# Reading a nanobody interface on a Sphaerisporangium DUF5753 protein

The starting design was a 120-residue nanobody (VHH) modelled against a DUF5753 domain-containing protein from Sphaerisporangium. Every structure and outcome here came from computational prediction, and no binding was measured experimentally.

Target sequence: MSRLEKGLRTPQPDQAEILDQVFGLSDKEYFVGLYRRILSNPGGPIWWMDWLEEIEPRATVLRSWDPLLVPGLLQTEGYARYLLSREPRIGPEEVEERTRARLRRRSVLERGDPPLVLALFDEGVLRRRIGTDQEMREQLAFLLEAAERPNVTVQVVNPECVSGLLGTFMIAELPDREPDVVYADSPAQGLVSADPNVVYDVWIRYESIRAWAYPENVSLKMIKDVMDQWT

Starting nanobody: QVQLVESGGGLVQPGGSLRLSCAASGFIFSNSNFSWVRQAPGEGFEWVSSIKSNGMKLDGDSAKGRFTTSRDDAKNTLYLQMSNLQPEDTGVYYCATDRGSPGGPGRESWGQGTQVTVSS

The two are predicted to dock like this:
């Protein structure tokens, strides 16, 4: 175990197969799949750098772009539960566990030295029904409450920003000039990367999207107005 | 109190060059990321370029091959060197930072801008 974790540059393929066998995962090729992703990315995906356990808690700045949904860090319990209950192939017990895990992410905001959180999302997020009207109203009220914190900025992005429609991502800026780390969402498994080329491409897209964001005061008024429409 | 002051704008002929400066005070310059953003008359804002505290430079489509951003941490000054200017580059150019500072449209701090006019 320790040798496998320290041998990150070139993990052995038979070790991945052995791990799949030991955990009864051979027909899924779980560890074999991780091994292939390590080999196919020369800078290496940082799959053992867990975004939730190692990156998010250490960040000094967290930036998000969300084209379809409320940012995960800012989701209410009702909103998150509804989304997770619609995931295929998971049952009610797993829905509850994943809901709790998502809500635990907000503990990053309650640290003694919390990060700056800059959340950008498309205007359509406010009007996309997730759950009941009351659950949407409560979600939008929470966005307004969160934005009262000095470390949290919420901005709505003009829906004419077409370059943002391709997918959700996050950028973590780390202390002491450490390299930035990005998270890119996908329907399968999200990508966590500190590869300079990947980080550069995500930053380019982020800056292009941010130029379409309404000022914060306009964004908060829009959120308030749409919240009042959910009845 | 965070202050950002742009300068170096003016009237220039097509094909000409300008160097914009952004003098910053009231915060730790070397720890901050900076962006250049412009607004043409009657248009929305367009991101031009950025430079991060870790040295990474990012260029928007309008800046590629023509504009170069740089920073001088000793002088607390951000620069935008513009070359081969065209009439579509006309607008107000702002510098902005969003690290550790309230102010500006989304809590980032913006300067008042400097006018660039490209006209024959």
């Amino acid at each position: 175990m320790s040798r496998l974790e320290k041998g990150l540059r070139t993990p052995q393929p038979d070790q991945a197969e052995i791990l799949d066998q030991v955990f009864g995962l051979s027909d899924k090729e779980y560890f074999v799949g991780l091994y292939r992703r390590i080999l196919s990315n020369p800078g290496g995906p940082i799959w053992w750098m867990d975004w939730l356990e190692e990156i998010e808690p250490r960040a000094t700045v967290l930036r998000s772009w969300d084209p379809l949904l409320v940012p995960g860090l800012l989701q209410t319990e009702g909103y998150a539960r509804y989304l997770l209950s619609r995931e295929p192939r998971i049952g009610p017990e797993e829905v509850e566990e994943r809901t709790r895990a998502r809500l635990r992410r907000r503990s990053v905001l309650e640290r003694g030295d919390p990060p700056l959180v800059l959340a950008l999302f498309d205007e359509g997020v406010l009007r996309r029904r997730i759950g009941t009207d009351q659950e949407m109203r409560e979600q939008l009220a929470f966005l307004l409450e969160a934005a009262e914190r000095p470390n949290v900025t919420v901005q709505v992005v003009n829906p004419e920003c077409v370059s943002g429609l391709l997918g959700t991502f996050m950028i973590a800026e780390l202390p002491d000039r450490e390299p930035d780390v990005v998270y890119a969402d996908s329907p399968a498994q999200g990508l966590v990367s500190a590869d300079p080329n990947v980080v550069y491409d995500v930053w380019i897209r982020y800056e292009s999207i941010r130029a379409w964001a309404y000022p914060e005061n306009v964004s908060l008024k829009m959120i308030k107005d749409v919240m009042d429409q959910w009845t | 109190q965070v202050q950002l002051v742009e300068s170096g704008g003016g009237l220039v002929q097509p094909g000409g060059s300008l160097r914009l400066s952004c003098a910053a005070s009231g915060f730790i310059f070397s720890n901050s990321n900076f962006s250049w953003v412009r607004q043409a008359p009657g248009e929305g804002f367009e991101w031009v370029s950025s430079i991060k505290s870790n040295g990474m430079k990012l260029d928007g489509d309008s800046a590629k091959g023509r504009f170069t951003t740089s920073r001088d941490d000793a002088k607390n000054t951000l620069y935008l060197q513009m070359s081969n200017l065209q009439p579509e580059d006309t607008g107000v150019y702002y510098c902005a930072t969003d690290r550790g500072s309230p102010g500006g449209p989304g809590r980032e701090s913006w300067g008042q801008g400097t006018q660039v006019t490209v006209s024959s």

Residues are numbered sequentially along each chain, not by an antibody scheme.

The nanobody lay along a target helix. From CDR2, L58 rested on the target's Y200, W203 and I204, M56 on Y200 and K52 on W203, while framework W47 covered the target's I204 and E207. The backbones of binder S30 and S53 hydrogen-bonded to target R177, and in CDR1, N33 and S35 bonded to the target's E173 and R210, respectively. In CDR3, D98 formed salt bridges with target R63 and R210, and R107 reached target E216 and the backbone around P150.

Each step mutated the parent sequence, meaning the best design so far.

## 1. R107H

Binder R107 hydrogen-bonded to the backbone of the target's A147, R149, P150 and V152, and lay against E216 in a salt bridge. With histidine there, the modelled interface deteriorated, and arginine stayed. The variant could not be placed reliably. Histidine, shorter and mostly uncharged, probably could not reproduce those interactions.

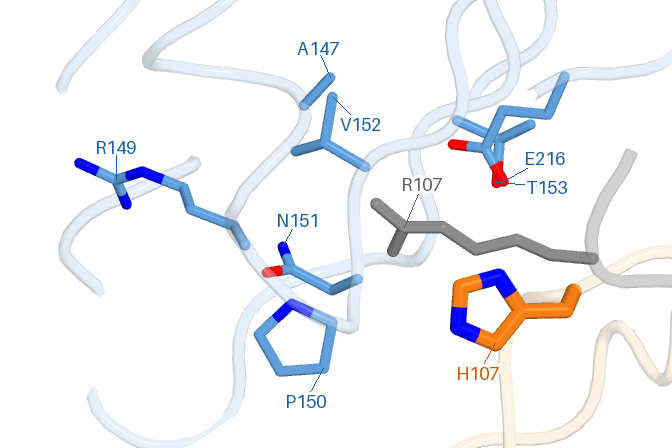
R107H is shown near target A147, R149, P150, V152 and E216, with the old side chain gray, the new one orange and target residues blue. Throughout, dashed lines are the polar contacts of just the one model drawn; the text follows the consensus of the predictions, so the two can differ.

## 2. E108R

In CDR3, E108 had no consistent contact with the target. Reversing its charge improved the modelled interface, and E108R entered the parent sequence. The new arginine lay against target R210 despite their like charges. Elsewhere, binder N54 gained contact with target R177 and a hydrogen bond to D180, and binder R107 bonded to target T153. Arginines can stack their flat ends, which may have offset the repulsion, though the benefit could also have come from the other new contacts.

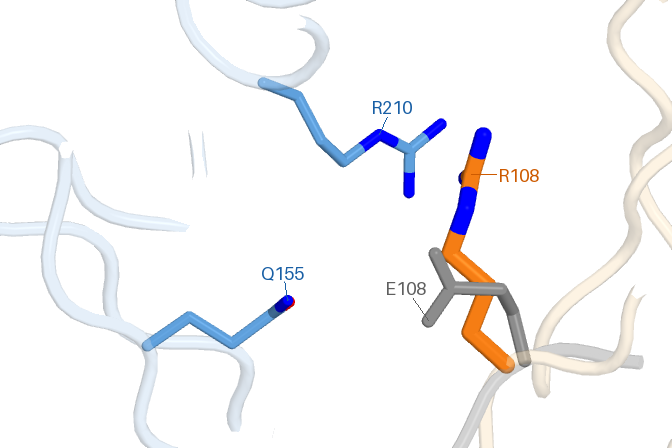
E108R is shown beside target Q155 and R210.

## 3. D98E + G100L + P105G

Within CDR3, D98 paired with the target's R63 and R210, G100 grazed its T60, V61 and L116, and P105 had no regular partner. The modelled interface improved, and all three mutations were carried forward.

E98 kept both salt bridges, L100 settled on target L116, and G105 brushed target L116, P150 and T153. Binder W47 gained target S208, and the backbone of binder D59 bonded to target Y200, while binder N33, S53 and N54 lost contacts with target E173 or R177. Covering a hydrophobic strand residue with leucine plausibly helped, but no mutation was tested alone.

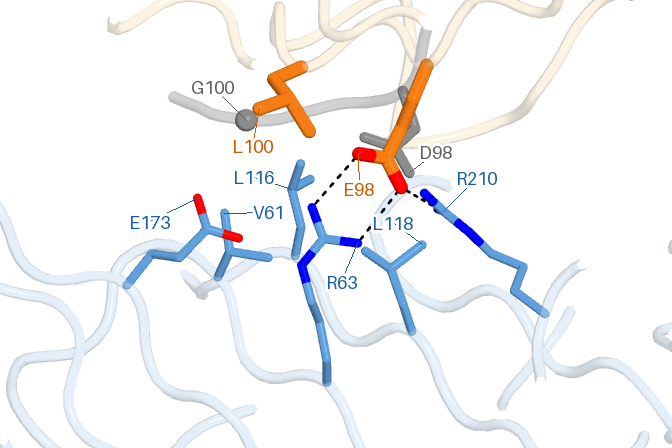
D98E + G100L is shown with target V61, R63, L116 and R210.

## 4. S35V + R107T + R108K

By now, binder S35 only skimmed target E207 and R210. Binder R107 engaged the target's P150, V152, T153 and E216, and R108 leaned on target R210. This combination made the modelled interface deteriorate sharply and was discarded.

The nanobody shifted, trading contacts with target S208 and Y200 for others with E173, R177 and V199. V35 remained peripheral, T107 found no lasting partner, and K108 stayed near target R210 without packing. Losing both arginines' interactions while keeping the charge repulsion was a likely cause.

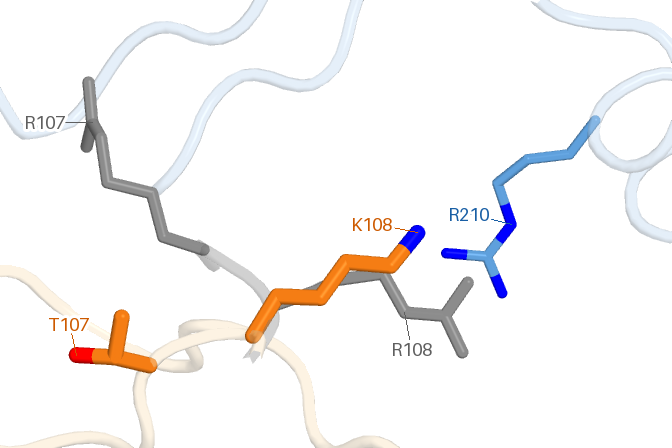
R107T + R108K is shown near target R210, with the old binder laid onto the new pose.

## 5. L58N

Binder L58 spanned Y200, W203 and I204 on the target helix. The modelled interface deteriorated greatly with asparagine, so leucine was retained. No dependable pose emerged. The two side chains are similar in size, suggesting that a polar amide was poorly suited to this hydrophobic patch.

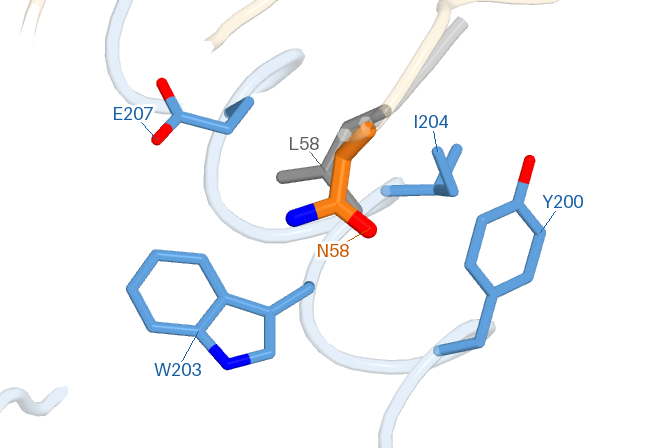
L58N is shown against target Y200, W203, I204 and E207.

## 6. M56V + G106F + R107V

Binder M56 rested on target Y200, G106 lightly touched target L116 and L118, and R107 held its network around target P150 and E216. A large deterioration of the modelled interface followed, leaving the parent sequence unchanged.

F106 did pack against the two target leucines, and binder S35 gained a hydrogen bond to target E207, but neither valine kept a stable contact. Those losses probably outweighed any benefit from phenylalanine.

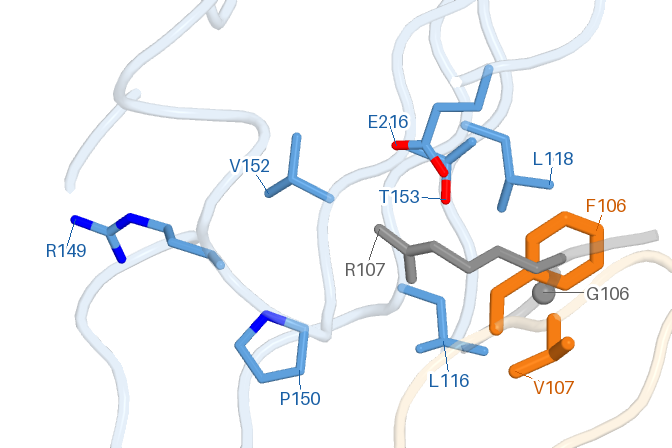
G106F + R107V is shown among target L116, L118, P150, T153 and E216.

## 7. K57D + L100K + G105N

Binder K57 grazed target Y200, L100 sat on target L116, and G105 brushed target L116, P150 and T153. The modelled interface deteriorated, and none of these mutations was kept.

In a shifted pose, D57 still only grazed Y200, K100 made glancing contacts around L116, and N105 had no steady partner. The binder gained contacts at target R177 and E173 but lost others at S208, Y200 and T153. Placing a charge on the hydrophobic strand may have been costly, although its effect was not isolated.

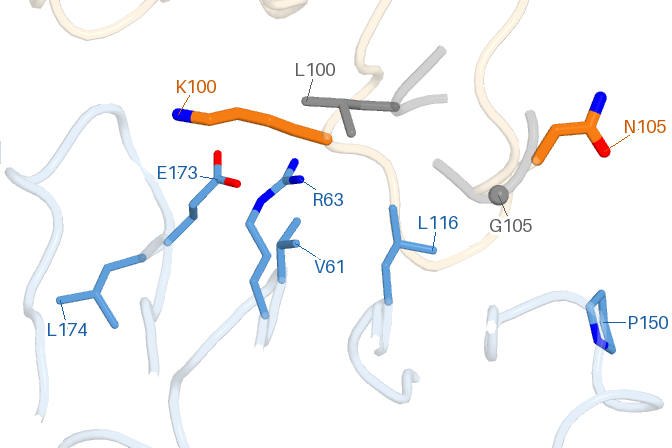
L100K + G105N is shown with target V61, L116, P150 and E173.

## 8. L58F + D59E + R108K

Binder L58 covered the helix patch, the D59 backbone bonded to target Y200, and R108 lay against target R210. Here the modelled interface deteriorated severely, and the parent sequence stood. Without a reliable pose, contacts could not explain why. Phenylalanine may have been too bulky, or lysine a poor substitute for a stacking arginine.

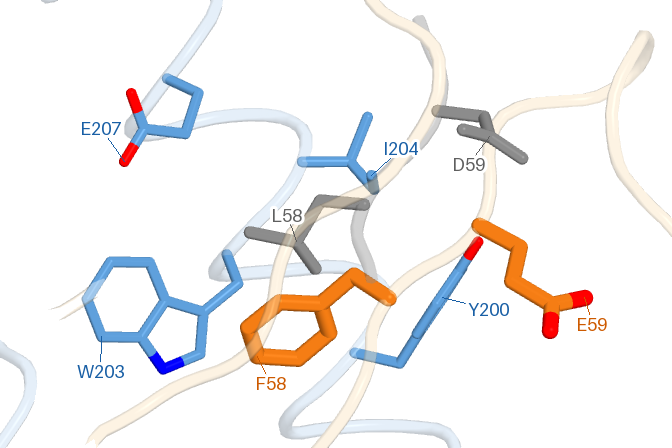
L58F + D59E is shown beside target Y200, W203, I204 and E207.

## 9. K52R + L58Q + E98G

In the parent sequence, K52 formed a salt bridge with target D180, L58 occupied the helix patch, and E98 bridged target R63 and R210. Changing all three caused a steep deterioration of the modelled interface, and the variant was dropped. Its placement was uncertain, plausibly because a hydrophobic anchor and a charged anchor were removed together.

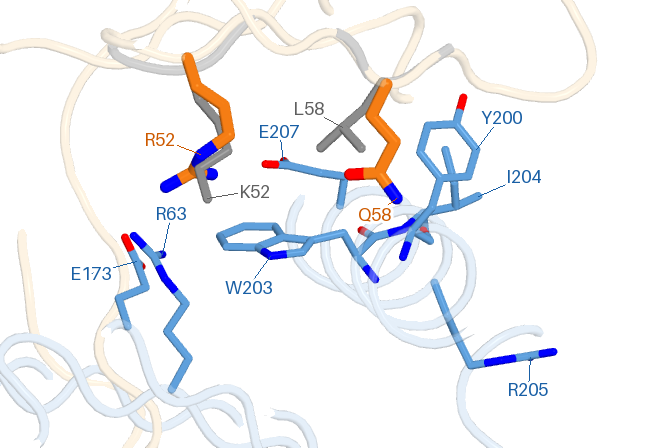
K52R + L58Q is shown near target E173, Y200, W203 and I204, with the variant laid onto the earlier design's pose.

## 10. E98R

Binder E98 paired with two target arginines, R63 on a strand and R210 on a helix. The modelled interface deteriorated greatly, so glutamate remained. No trustworthy pose was found. A third positive charge presumably turned attraction into repulsion, and unlike the reversal at binder position 108, this one gave up existing salt bridges.

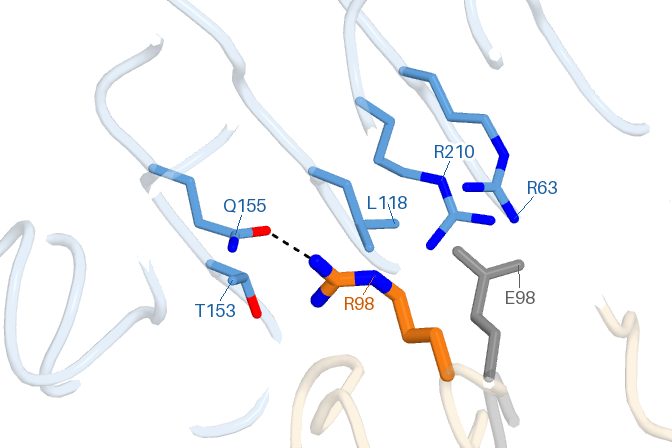
E98R is shown with target R63, L118, T153, Q155 and R210.

## 11. R107Y

Binder R107 bonded to target T153 and the backbone of P150 and V152, and paired with E216. With tyrosine, the modelled interface deteriorated by a wide margin, and the mutation was rejected.

The pose moved, and Y107 lay against target R210 instead. Binder N33, S53 and N54 recovered contacts with target E173 or R177. These apparently could not make up for arginine's positive charge and multiple hydrogen-bond donors.

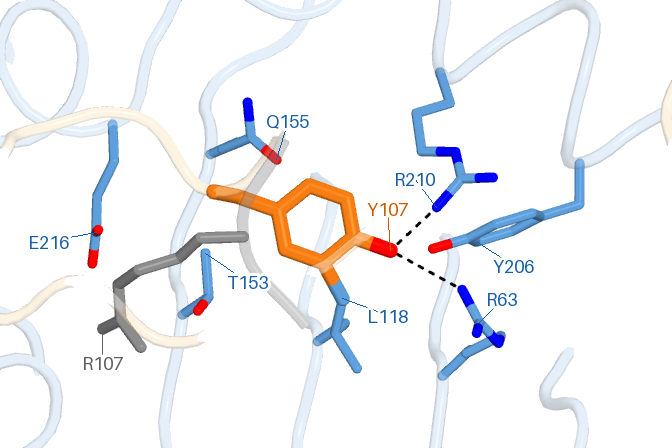
R107Y is shown among target R63, T153, R210 and E216.

## 12. S50L + L58H + D59Q

In CDR2, S50 skimmed target E207, L58 covered target Y200, W203 and I204, and the D59 backbone bonded to Y200. The modelled interface deteriorated, and the parent sequence was kept.

L50 reached W203 and Q59 preserved the backbone bond, but H58 covered only Y200 and W203. The binder also lost packing at target S208 and T153, while gaining contacts at E173, R177 and R210. Poorer coverage of I204 by the more polar histidine was one possible cause.

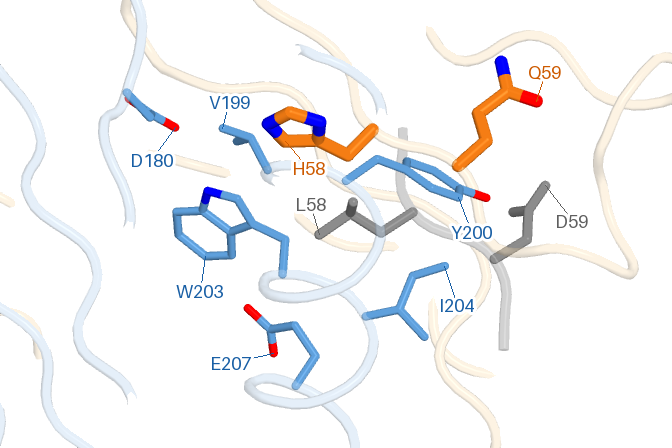
L58H + D59Q is shown against target Y200, W203, I204 and E207.

## 13. K52L

Binder K52 formed a salt bridge with D180 in a target loop. Leucine improved the modelled interface and joined the parent sequence. L52 packed against target W203, while the salt bridge and the bond from binder D59 to target Y200 disappeared. Exposed salt bridges often contribute little, so covering the tryptophan was probably worth more.

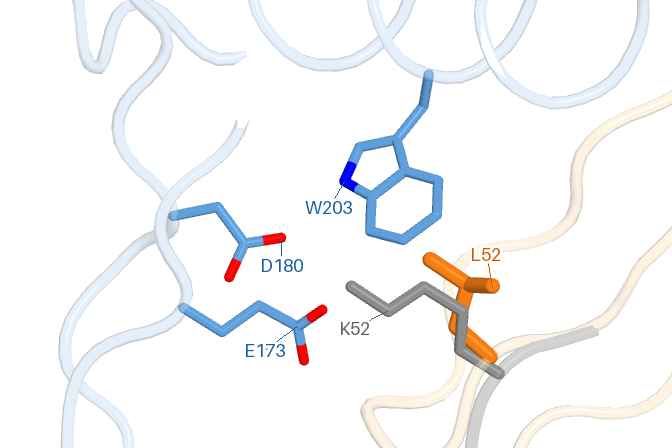
K52L is shown beside target E173, D180 and W203.

## 14. S101V + G104E + G106A

In CDR3, S101 and G104 lacked consistent contacts, and G106 only brushed target L116 and L118. The modelled interface improved, and all three mutations were retained.

A106 packed against target L118, V101 grazed target L116, and E104 grazed target P150. Binder R107 lost its hydrogen bonds to target P150, V152 and T153. Extra hydrophobic contact, or a loop stiffened by replacing two glycines, may have compensated, but the contributions could not be separated.

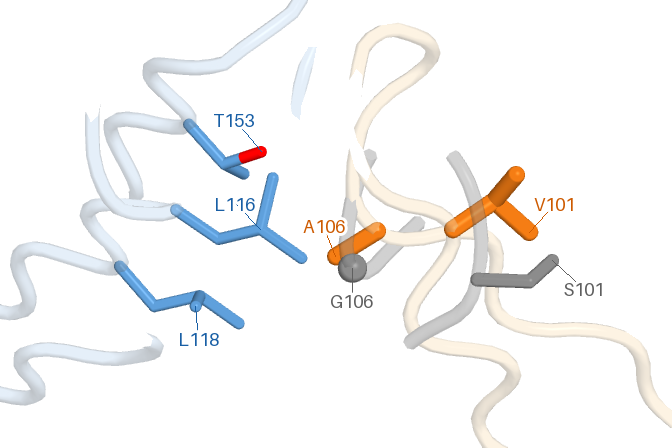
S101V + G106A is shown with target L116, L118 and T153.

## What this target wants from a binder

The best design came from step 14 and carried K52L + D98E + G100L + S101V + G104E + P105G + G106A + E108R. Its modelled interface was greatly improved over the start and was predicted with confidence.

Final nanobody: QVQLVESGGGLVQPGGSLRLSCAASGFIFSNSNFSWVRQAPGEGFEWVSSILSNGMKLDGDSAKGRFTTSRDDAKNTLYLQMSNLQPEDTGVYYCATERLVPGEGARRSWGQGTQVTVSS

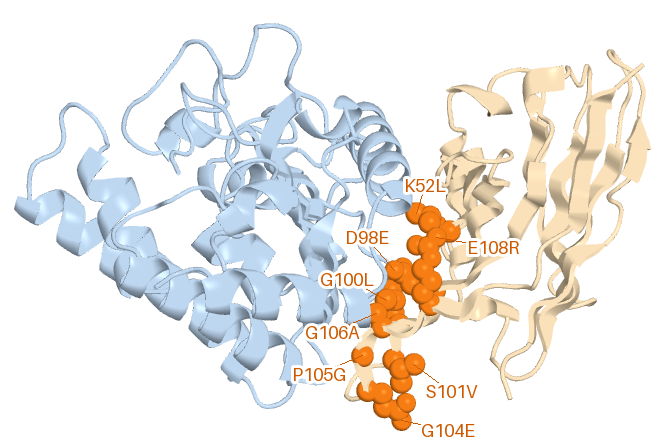
The whole final complex is shown with the target pale blue, the binder pale orange and side chains that differ from the start as orange spheres.

The predictions favored hydrophobic coverage of the target's Y200, W203 and I204, supplied by binder L52, M56, L58 and W47, with binder S35 and S50 hydrogen-bonding to neighboring target E207. They also favored an acidic side chain at binder position 98, facing target R63 and R210, and arginine at 108, packed against R210. Nonpolar residues at binder positions 100 and 106 appeared to suit target L116 and L118, though both arrived with other mutations.

The predictions argued against a polar amide at binder position 58 or a positive charge at 98, and no variant that replaced L58 or put lysine at 108 improved. Every variant replacing binder R107 also fared worse, so arginine remained the favored choice there, even though the final design no longer made its hydrogen bonds around target P150.